Substitutions in an antibody Fv modelled against an Azospirillum helix-turn-helix transcriptional regulator

Target sequence: MSALTTRLRCRMDFLGLGVDETAVRVGVRYKVFSRYIAGTAKQNLHPDRFIRLCTVLAVTPDQAFGLAPMPGVDSDAPSDPDTCVSERIRASLSVLDASALRLAADLLESVAKGSVVQGVASHEVS

Starting heavy- and light-chain variable domains: VH: QVQLQQPGSELVRPGASVKLSCKASGYDVTFNAVHWVKQRPGQGLEWIGNIYAFDDKINYNEKFKRKATLTVDTSSNTAYMELSSLTSEDSAVYFCTVLNGEYWGQGTSVTVSS VL: DVVMTQTPLSLPVSLGDQASISCRSSQSVLNSKGDTLLHWYLQKPGQSPKLLIYKVSRRFSGVPDRFSGSGSGTDFTLKISRVEAEDLGVYFCSQGTHTPITFGGGTKLEIK

The site comprised helical stretches of the target, including Arg11 to Leu15, Glu21 to Arg25 and Arg52 to Val56, together with loop residues from Ala58 to Asp80. The heavy chain lay mainly against the helices, while the light chain met target Asp13, Phe14 and the loop around Gly72. Residues are numbered sequentially along each chain, without an antibody numbering scheme.

All structures and binding outcomes were computed from modelled complexes, and none was measured. Each trial altered the best design so far, called the incumbent, and was compared with it.

In trial 1, the binder was modified through heavy-chain Asp28Asn/Leu99Val/Glu102Pro, and its predicted affinity fell sharply. Asp28 had rested on target Thr55, and Leu99 on target Leu15 and Ala58. Glu102 had formed a salt bridge with target Arg11 and touched Phe14 and Pro71. Proline cannot supply that charge and also constrains the backbone, a plausible cost, but the variant could not be placed reliably enough to show new contacts. The starting design was retained.

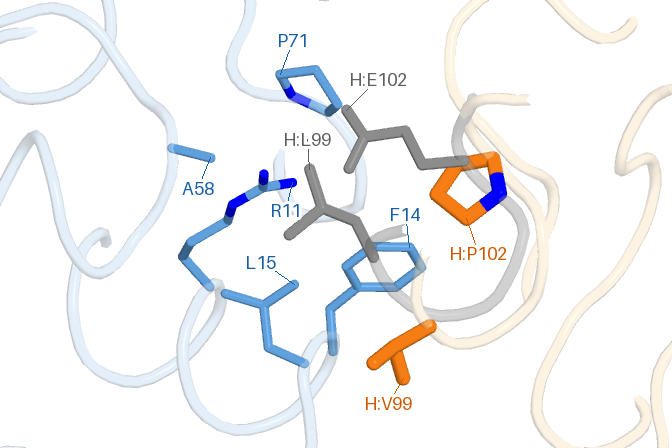
Heavy-chain Leu99Val/Glu102Pro is overlaid on the earlier pose near target Arg11, Phe14 and Leu15, with old side chains gray, new ones orange and target residues blue. Throughout, dashed lines are the polar contacts of just the one model drawn; a bond that most other predictions lack is treated as absent in the text.

What happened with heavy-chain Asp28Glu/Phe31Ile/Phe54Ile/Leu99Phe in trial 2 was that predicted binding went down. Heavy-chain Phe31 had lain against target Arg52, Thr55 and Val56, and Phe54 against target Val24 and Arg25. Isoleucine is hydrophobic but lacks a broad, flat face, so it may have covered these surfaces less well. No dependable pose emerged to test that explanation, and the incumbent stood.

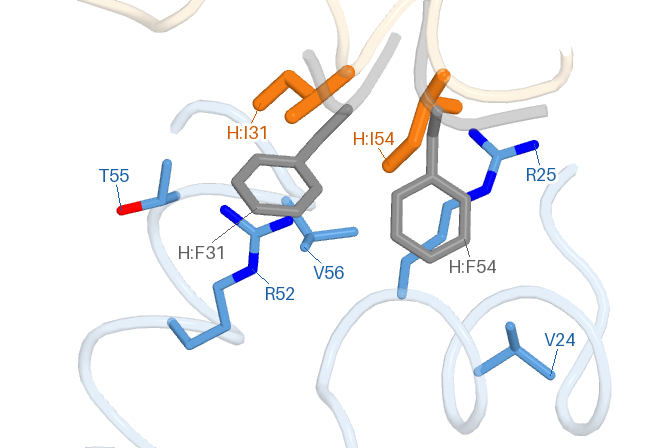
Heavy-chain Phe31Ile/Phe54Ile is shown with target Val24, Arg25, Arg52, Thr55 and Val56.

Trial 3 introduced heavy-chain Asn32Gln and light-chain Phe60Ala, which made the binder a poorer predicted partner. Asn32 had hydrogen-bonded to the backbone of target Val56, and glutamine carries the same amide farther out. Phe60, in light-chain CDR2, had covered target Phe14, Pro71 and Gly72, a patch that alanine is probably too small to span. The variant's position was uncertain, and neither substitution was kept.

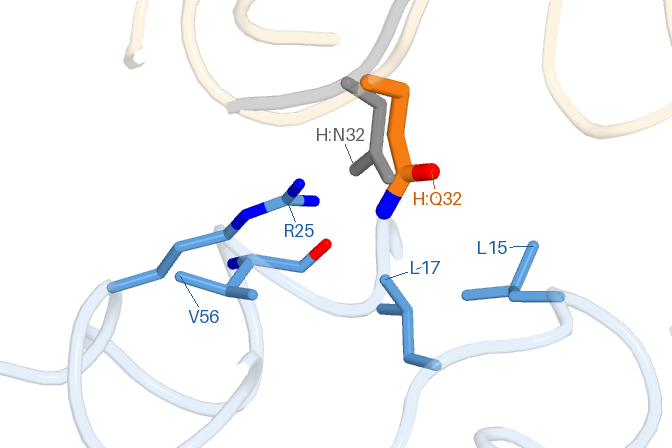
Heavy-chain Asn32Gln is overlaid on the earlier pose beside target Leu15, Leu17, Arg25 and Val56.

Heavy-chain Asp28Glu/Phe54Tyr/Asp55Gly, in trial 4, seemed to diminish predicted affinity greatly. Asp55 had formed a salt bridge with target Arg25, which glycine cannot do, and tyrosine added a hydroxyl to the ring beside target Val24 and Arg25. Removing the charge may have mattered, but without a trustworthy pose this remained an inference. The variant was discarded.

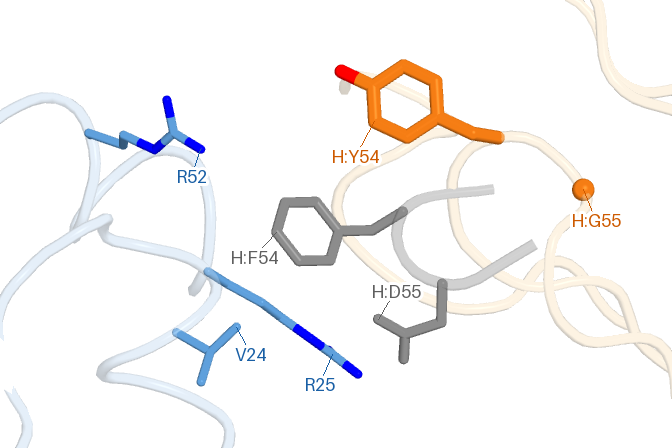
Heavy-chain Phe54Tyr/Asp55Gly is overlaid on the earlier pose near target Val24, Arg25 and Arg52.

In the trial 5 variant, heavy-chain Tyr52Asp with light-chain Val29Leu, the predicted hold on the target was much stronger. Tyr52, in heavy-chain CDR2, had only grazed target Arg25, whereas aspartate formed a salt bridge with it. Light-chain position 29 made no persistent contact before or after, and heavy-chain Asn32 lost its hydrogen bond to target Val56. The new charge pair was the likeliest explanation, although it was not tested alone. This variant became the incumbent.

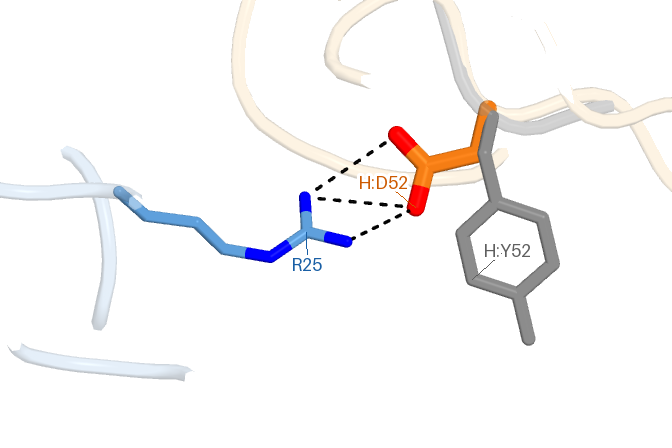
Heavy-chain Tyr52Asp is shown with target Arg25.

Relative to that incumbent, heavy-chain Val29Ile with light-chain Ser32Asp/Gly96Lys/Thr99Leu seemed to favor complex formation in the trial 6 prediction. None of these positions touched the target consistently in either design, and heavy-chain Asn100 lost a hydrogen bond to the backbone of target Leu15. The contacts therefore did not explain the gain. All four substitutions were carried forward.

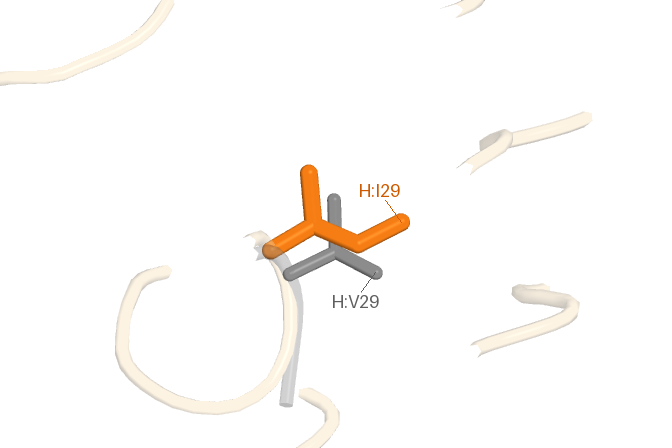
Heavy-chain Val29Ile is shown, with no target residue near enough to be drawn.

In trial 7, the binder was altered through heavy-chain Asp28Glu/Asn32Pro, and its predicted affinity dropped. Glutamate still rested on target Thr55. The Asn32 hydrogen bond to target Val56, which came and went between models, was unavailable to proline, and the new residue made no lasting contact. The binder shifted, and heavy-chain Asn100 settled against target Phe14. Proline may have distorted heavy-chain CDR1, though the two changes were not separated. The incumbent remained.

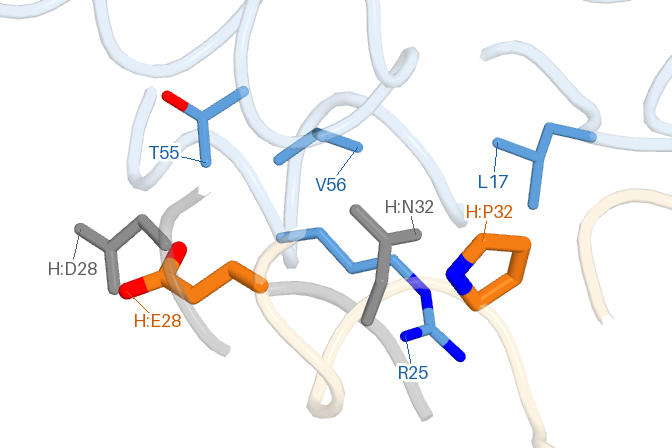
Heavy-chain Asp28Glu/Asn32Pro is shown with target Leu17, Arg25, Thr55 and Val56.

With heavy-chain Ile29Val/Asp52Tyr and light-chain Leu99Thr in trial 8, predicted binding went down steeply. All three substitutions restored starting residues, but only heavy-chain position 52 changed its contacts, exchanging the salt bridge to target Arg25 for a glancing touch. Read alongside trial 5, this strengthened the inference that a carboxylate there suited the arginine. The reversions were rejected.

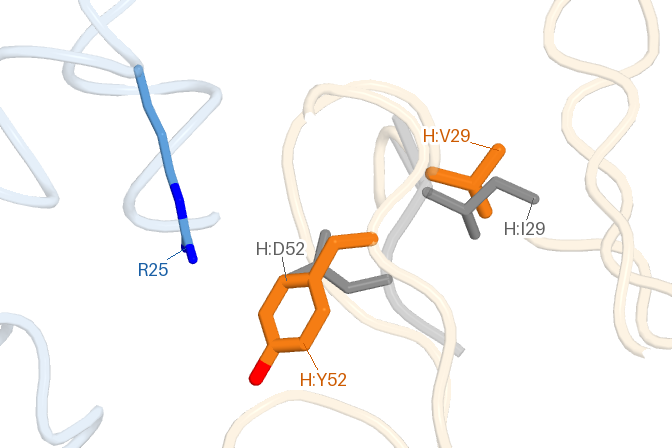
Heavy-chain Asp52Tyr/Ile29Val is shown with target Arg25.

Trial 9 combined heavy-chain Tyr27Asp/Phe31Ser with light-chain Tyr54Arg/Phe60Met, making the binder far weaker in prediction. Four aromatic side chains were removed together. Heavy-chain Tyr27 had lain on target Ala58, while light-chain Tyr54, a framework residue, had pressed on target Phe14 and hydrogen-bonded to the Gly72 backbone. Packing probably suffered in both chains, but no reliable complex was obtained. The incumbent was unchanged.

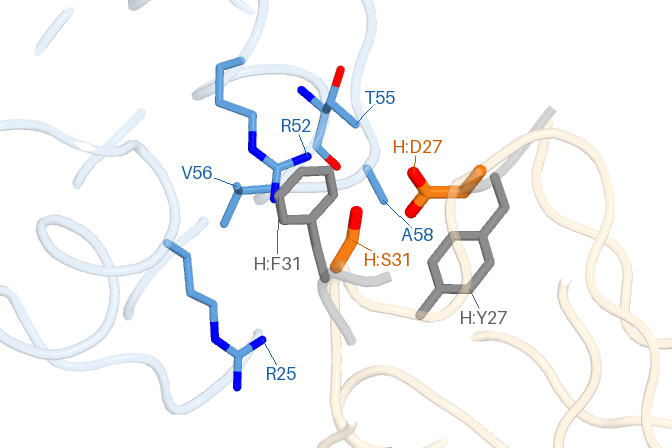
Heavy-chain Phe31Ser/Tyr27Asp is shown with target Arg25, Arg52, Thr55, Val56 and Ala58.

Heavy-chain Phe31Leu with light-chain Arg58His/Arg59Tyr/Phe60Thr, in trial 10, seemed to reduce predicted affinity. Leu31 kept a backbone hydrogen bond to target Arg25 and the packing on Thr55 and Val56, but no longer reached Arg52. His58 lost the salt bridge that arginine had made with target Asp13, and Thr60 only brushed target Phe14 and Ser75. As the binder shifted, light-chain Lys55 and Ser61 lost hydrogen bonds to the target backbone, and heavy-chain Asp28 left target Thr55. New packing, including Tyr59 on target Ala77, apparently did not compensate. The variant was set aside.

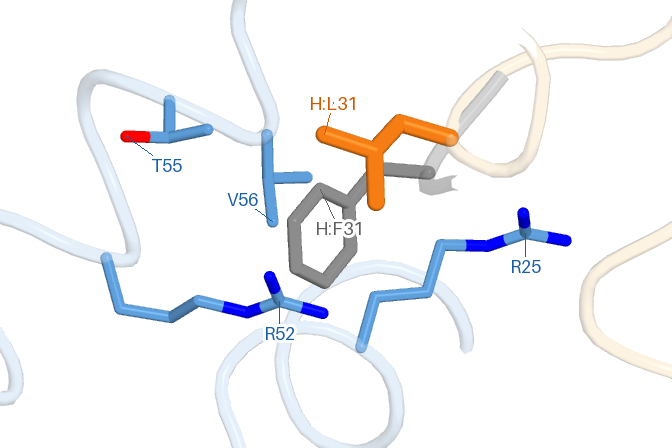
Heavy-chain Phe31Leu is shown with target Arg25, Arg52, Thr55 and Val56.

In the heavy-chain Asp28Leu/Asn32Asp/Leu99Tyr variant of trial 11, the predicted hold was much weaker. Aspartate lacks the amide donor with which Asn32 could bond to the target Val56 backbone, and tyrosine may have crowded the space beside target Leu15 and Ala58. The pose was too uncertain to confirm either idea, and the incumbent was kept.

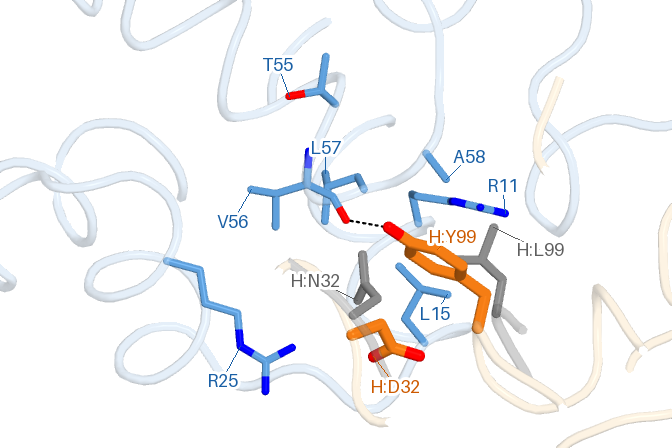
Heavy-chain Leu99Tyr/Asn32Asp is shown with target residues including Leu15, Val56 and Ala58.

Against the incumbent, heavy-chain Asp28Asn/Leu99Phe with light-chain Arg58Thr/Phe60Ile was predicted in trial 12 to disfavor complex formation strongly. The changes removed the charge that Arg58 had paired with target Asp13 and the ring over target Phe14, while again enlarging heavy-chain position 99. Any of these could have contributed, and no credible pose distinguished them. None was adopted.

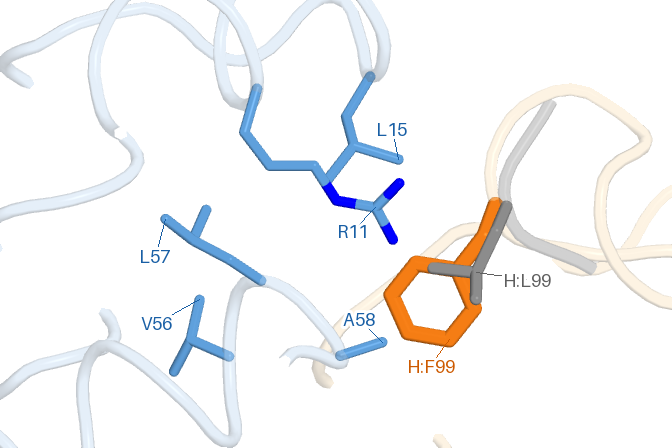
Heavy-chain Leu99Phe is shown with target residues including Arg11, Leu15 and Ala58.

In trial 13, the binder was changed through heavy-chain Asn32Arg/Leu99Asp and light-chain Phe60Ile, and its predicted affinity fell markedly. Arg32 lay against target Leu15 and Leu17 but brought positive charge close to Arg25. Asp99 kept only the Leu15 contact, setting a carboxylate against a nonpolar side chain. Ile60 touched target Phe14 but no longer Pro71 or Gly72. Light-chain Tyr54 gained packing on Gly72, while Ser61 lost its hydrogen bond there. Misplaced charges and reduced loop coverage were both plausible causes, and the incumbent stayed.

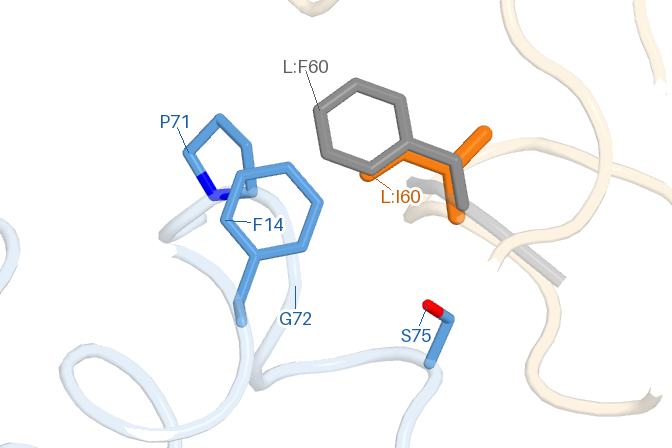
Light-chain Phe60Ile is shown with target Phe14, Pro71, Gly72 and Ser75.

What followed heavy-chain Asn32Asp/Phe54Ile/Leu99His with light-chain Arg58Glu in trial 14 was a large decline in predicted binding. Glutamate reversed the charge of a residue that had paired with target Asp13, inviting repulsion. The variant also removed the ring beside target Val24 and put one near Leu15. Its placement was unresolved, so no single cause could be assigned, and it was dropped.

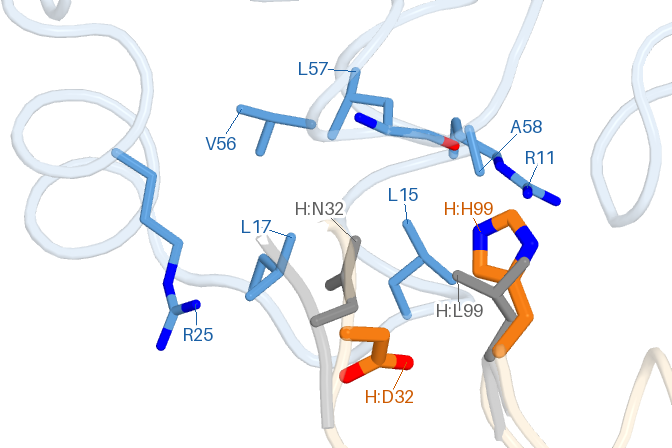
Heavy-chain Leu99His/Asn32Asp is overlaid on the earlier pose near target residues including Leu15, Arg25 and Val56.

Trial 15 introduced heavy-chain Asp28Thr/Ala53Pro/Leu99Thr, which made the binder a better predicted partner. Thr28 preserved the packing on target Thr55 without a charge, and Thr99 kept target Leu15 while giving up Ala58. Pro53 made no persistent contact, though it might have stiffened heavy-chain CDR2. No new contact accounted for the improvement, and no substitution could be credited alone. The variant became the incumbent.

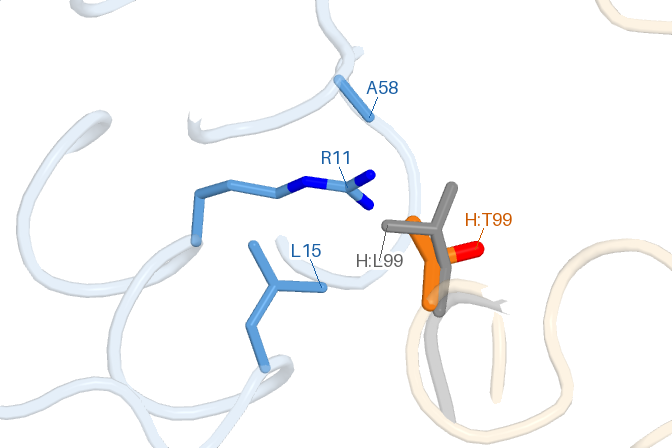
Heavy-chain Leu99Thr is shown with target Arg11, Leu15 and Ala58.

Heavy-chain Thr99Asn with light-chain Phe60Tyr, in trial 16, seemed to leave predicted affinity about the same. Asn99 still touched target Leu15, and Tyr60 retained target Phe14 and Gly72 but lost Pro71 as the binder shifted. A small neutral residue and an aromatic ring thus appeared acceptable at the respective positions, unless their effects cancelled. The incumbent was retained.

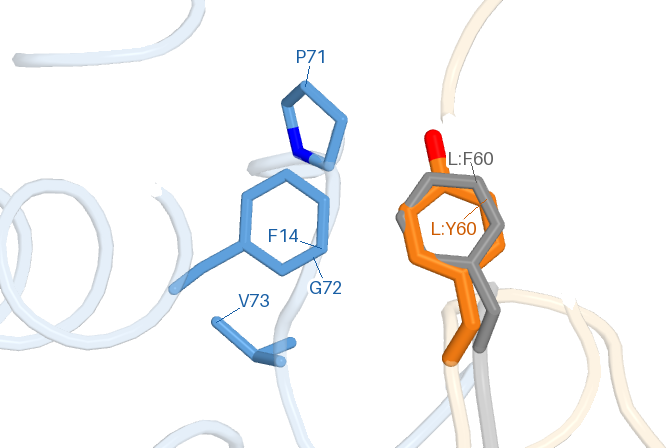
Light-chain Phe60Tyr is shown with target Phe14, Pro71, Gly72 and Val73.

The best design overall was that of trial 15, with a confidently modelled interface and predicted binding far better than at the start. It carried heavy-chain Asp28Thr/Val29Ile/Tyr52Asp/Ala53Pro/Leu99Thr and light-chain Val29Leu/Ser32Asp/Gly96Lys/Thr99Leu.

Final sequences: VH: QVQLQQPGSELVRPGASVKLSCKASGYTITFNAVHWVKQRPGQGLEWIGNIDPFDDKINYNEKFKRKATLTVDTSSNTAYMELSSLTSEDSAVYFCTVTNGEYWGQGTSVTVSS VL: DVVMTQTPLSLPVSLGDQASISCRSSQSLLNDKGDTLLHWYLQKPGQSPKLLIYKVSRRFSGVPDRFSGSGSGTDFTLKISRVEAEDLGVYFCSQKTHLPITFGGGTKLEIK

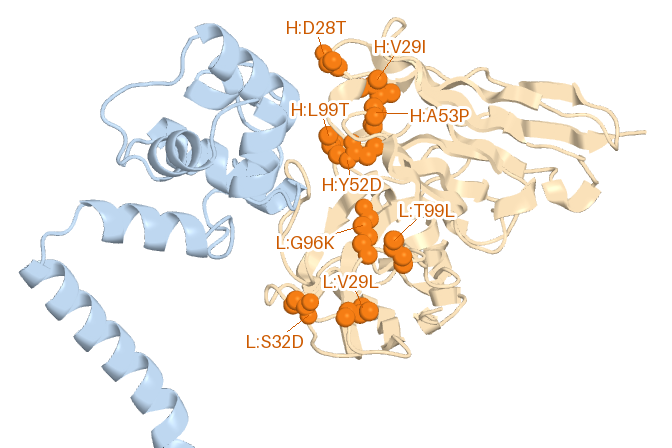
The whole final complex is shown with the target pale blue, the binder pale orange and side chains differing from the start as orange spheres.

For this target, the predictions favored complementary charges around aromatic packing. The best-supported preference was aspartate at heavy-chain 52, facing target Arg25, even with target Glu21 nearby. The final model also paired heavy-chain Glu102 with target Arg11, light-chain Lys55 and Arg58 with target Asp13, and light-chain Arg59 with target Asp80. Rings were favored at heavy-chain 31 and 54 against the helices, and at light-chain 54 and 60 around target Phe14 and Gly72, while heavy-chain Tyr27 covered target Ala58. Heavy-chain Asn100 and light-chain Ser61 added hydrogen bonds to the target backbone.

Threonine appeared to suit heavy-chain 28, and threonine or asparagine heavy-chain 99, although valine there lost ground in combination with other changes. The predictions disfavored variants with a ring or negative charge at heavy-chain 99, any tested replacement of heavy-chain Asn32, a nonaromatic residue at light-chain 60, or loss of the positive charge at light-chain 58. Because every trial changed several residues, these preferences remain inferences from combinations.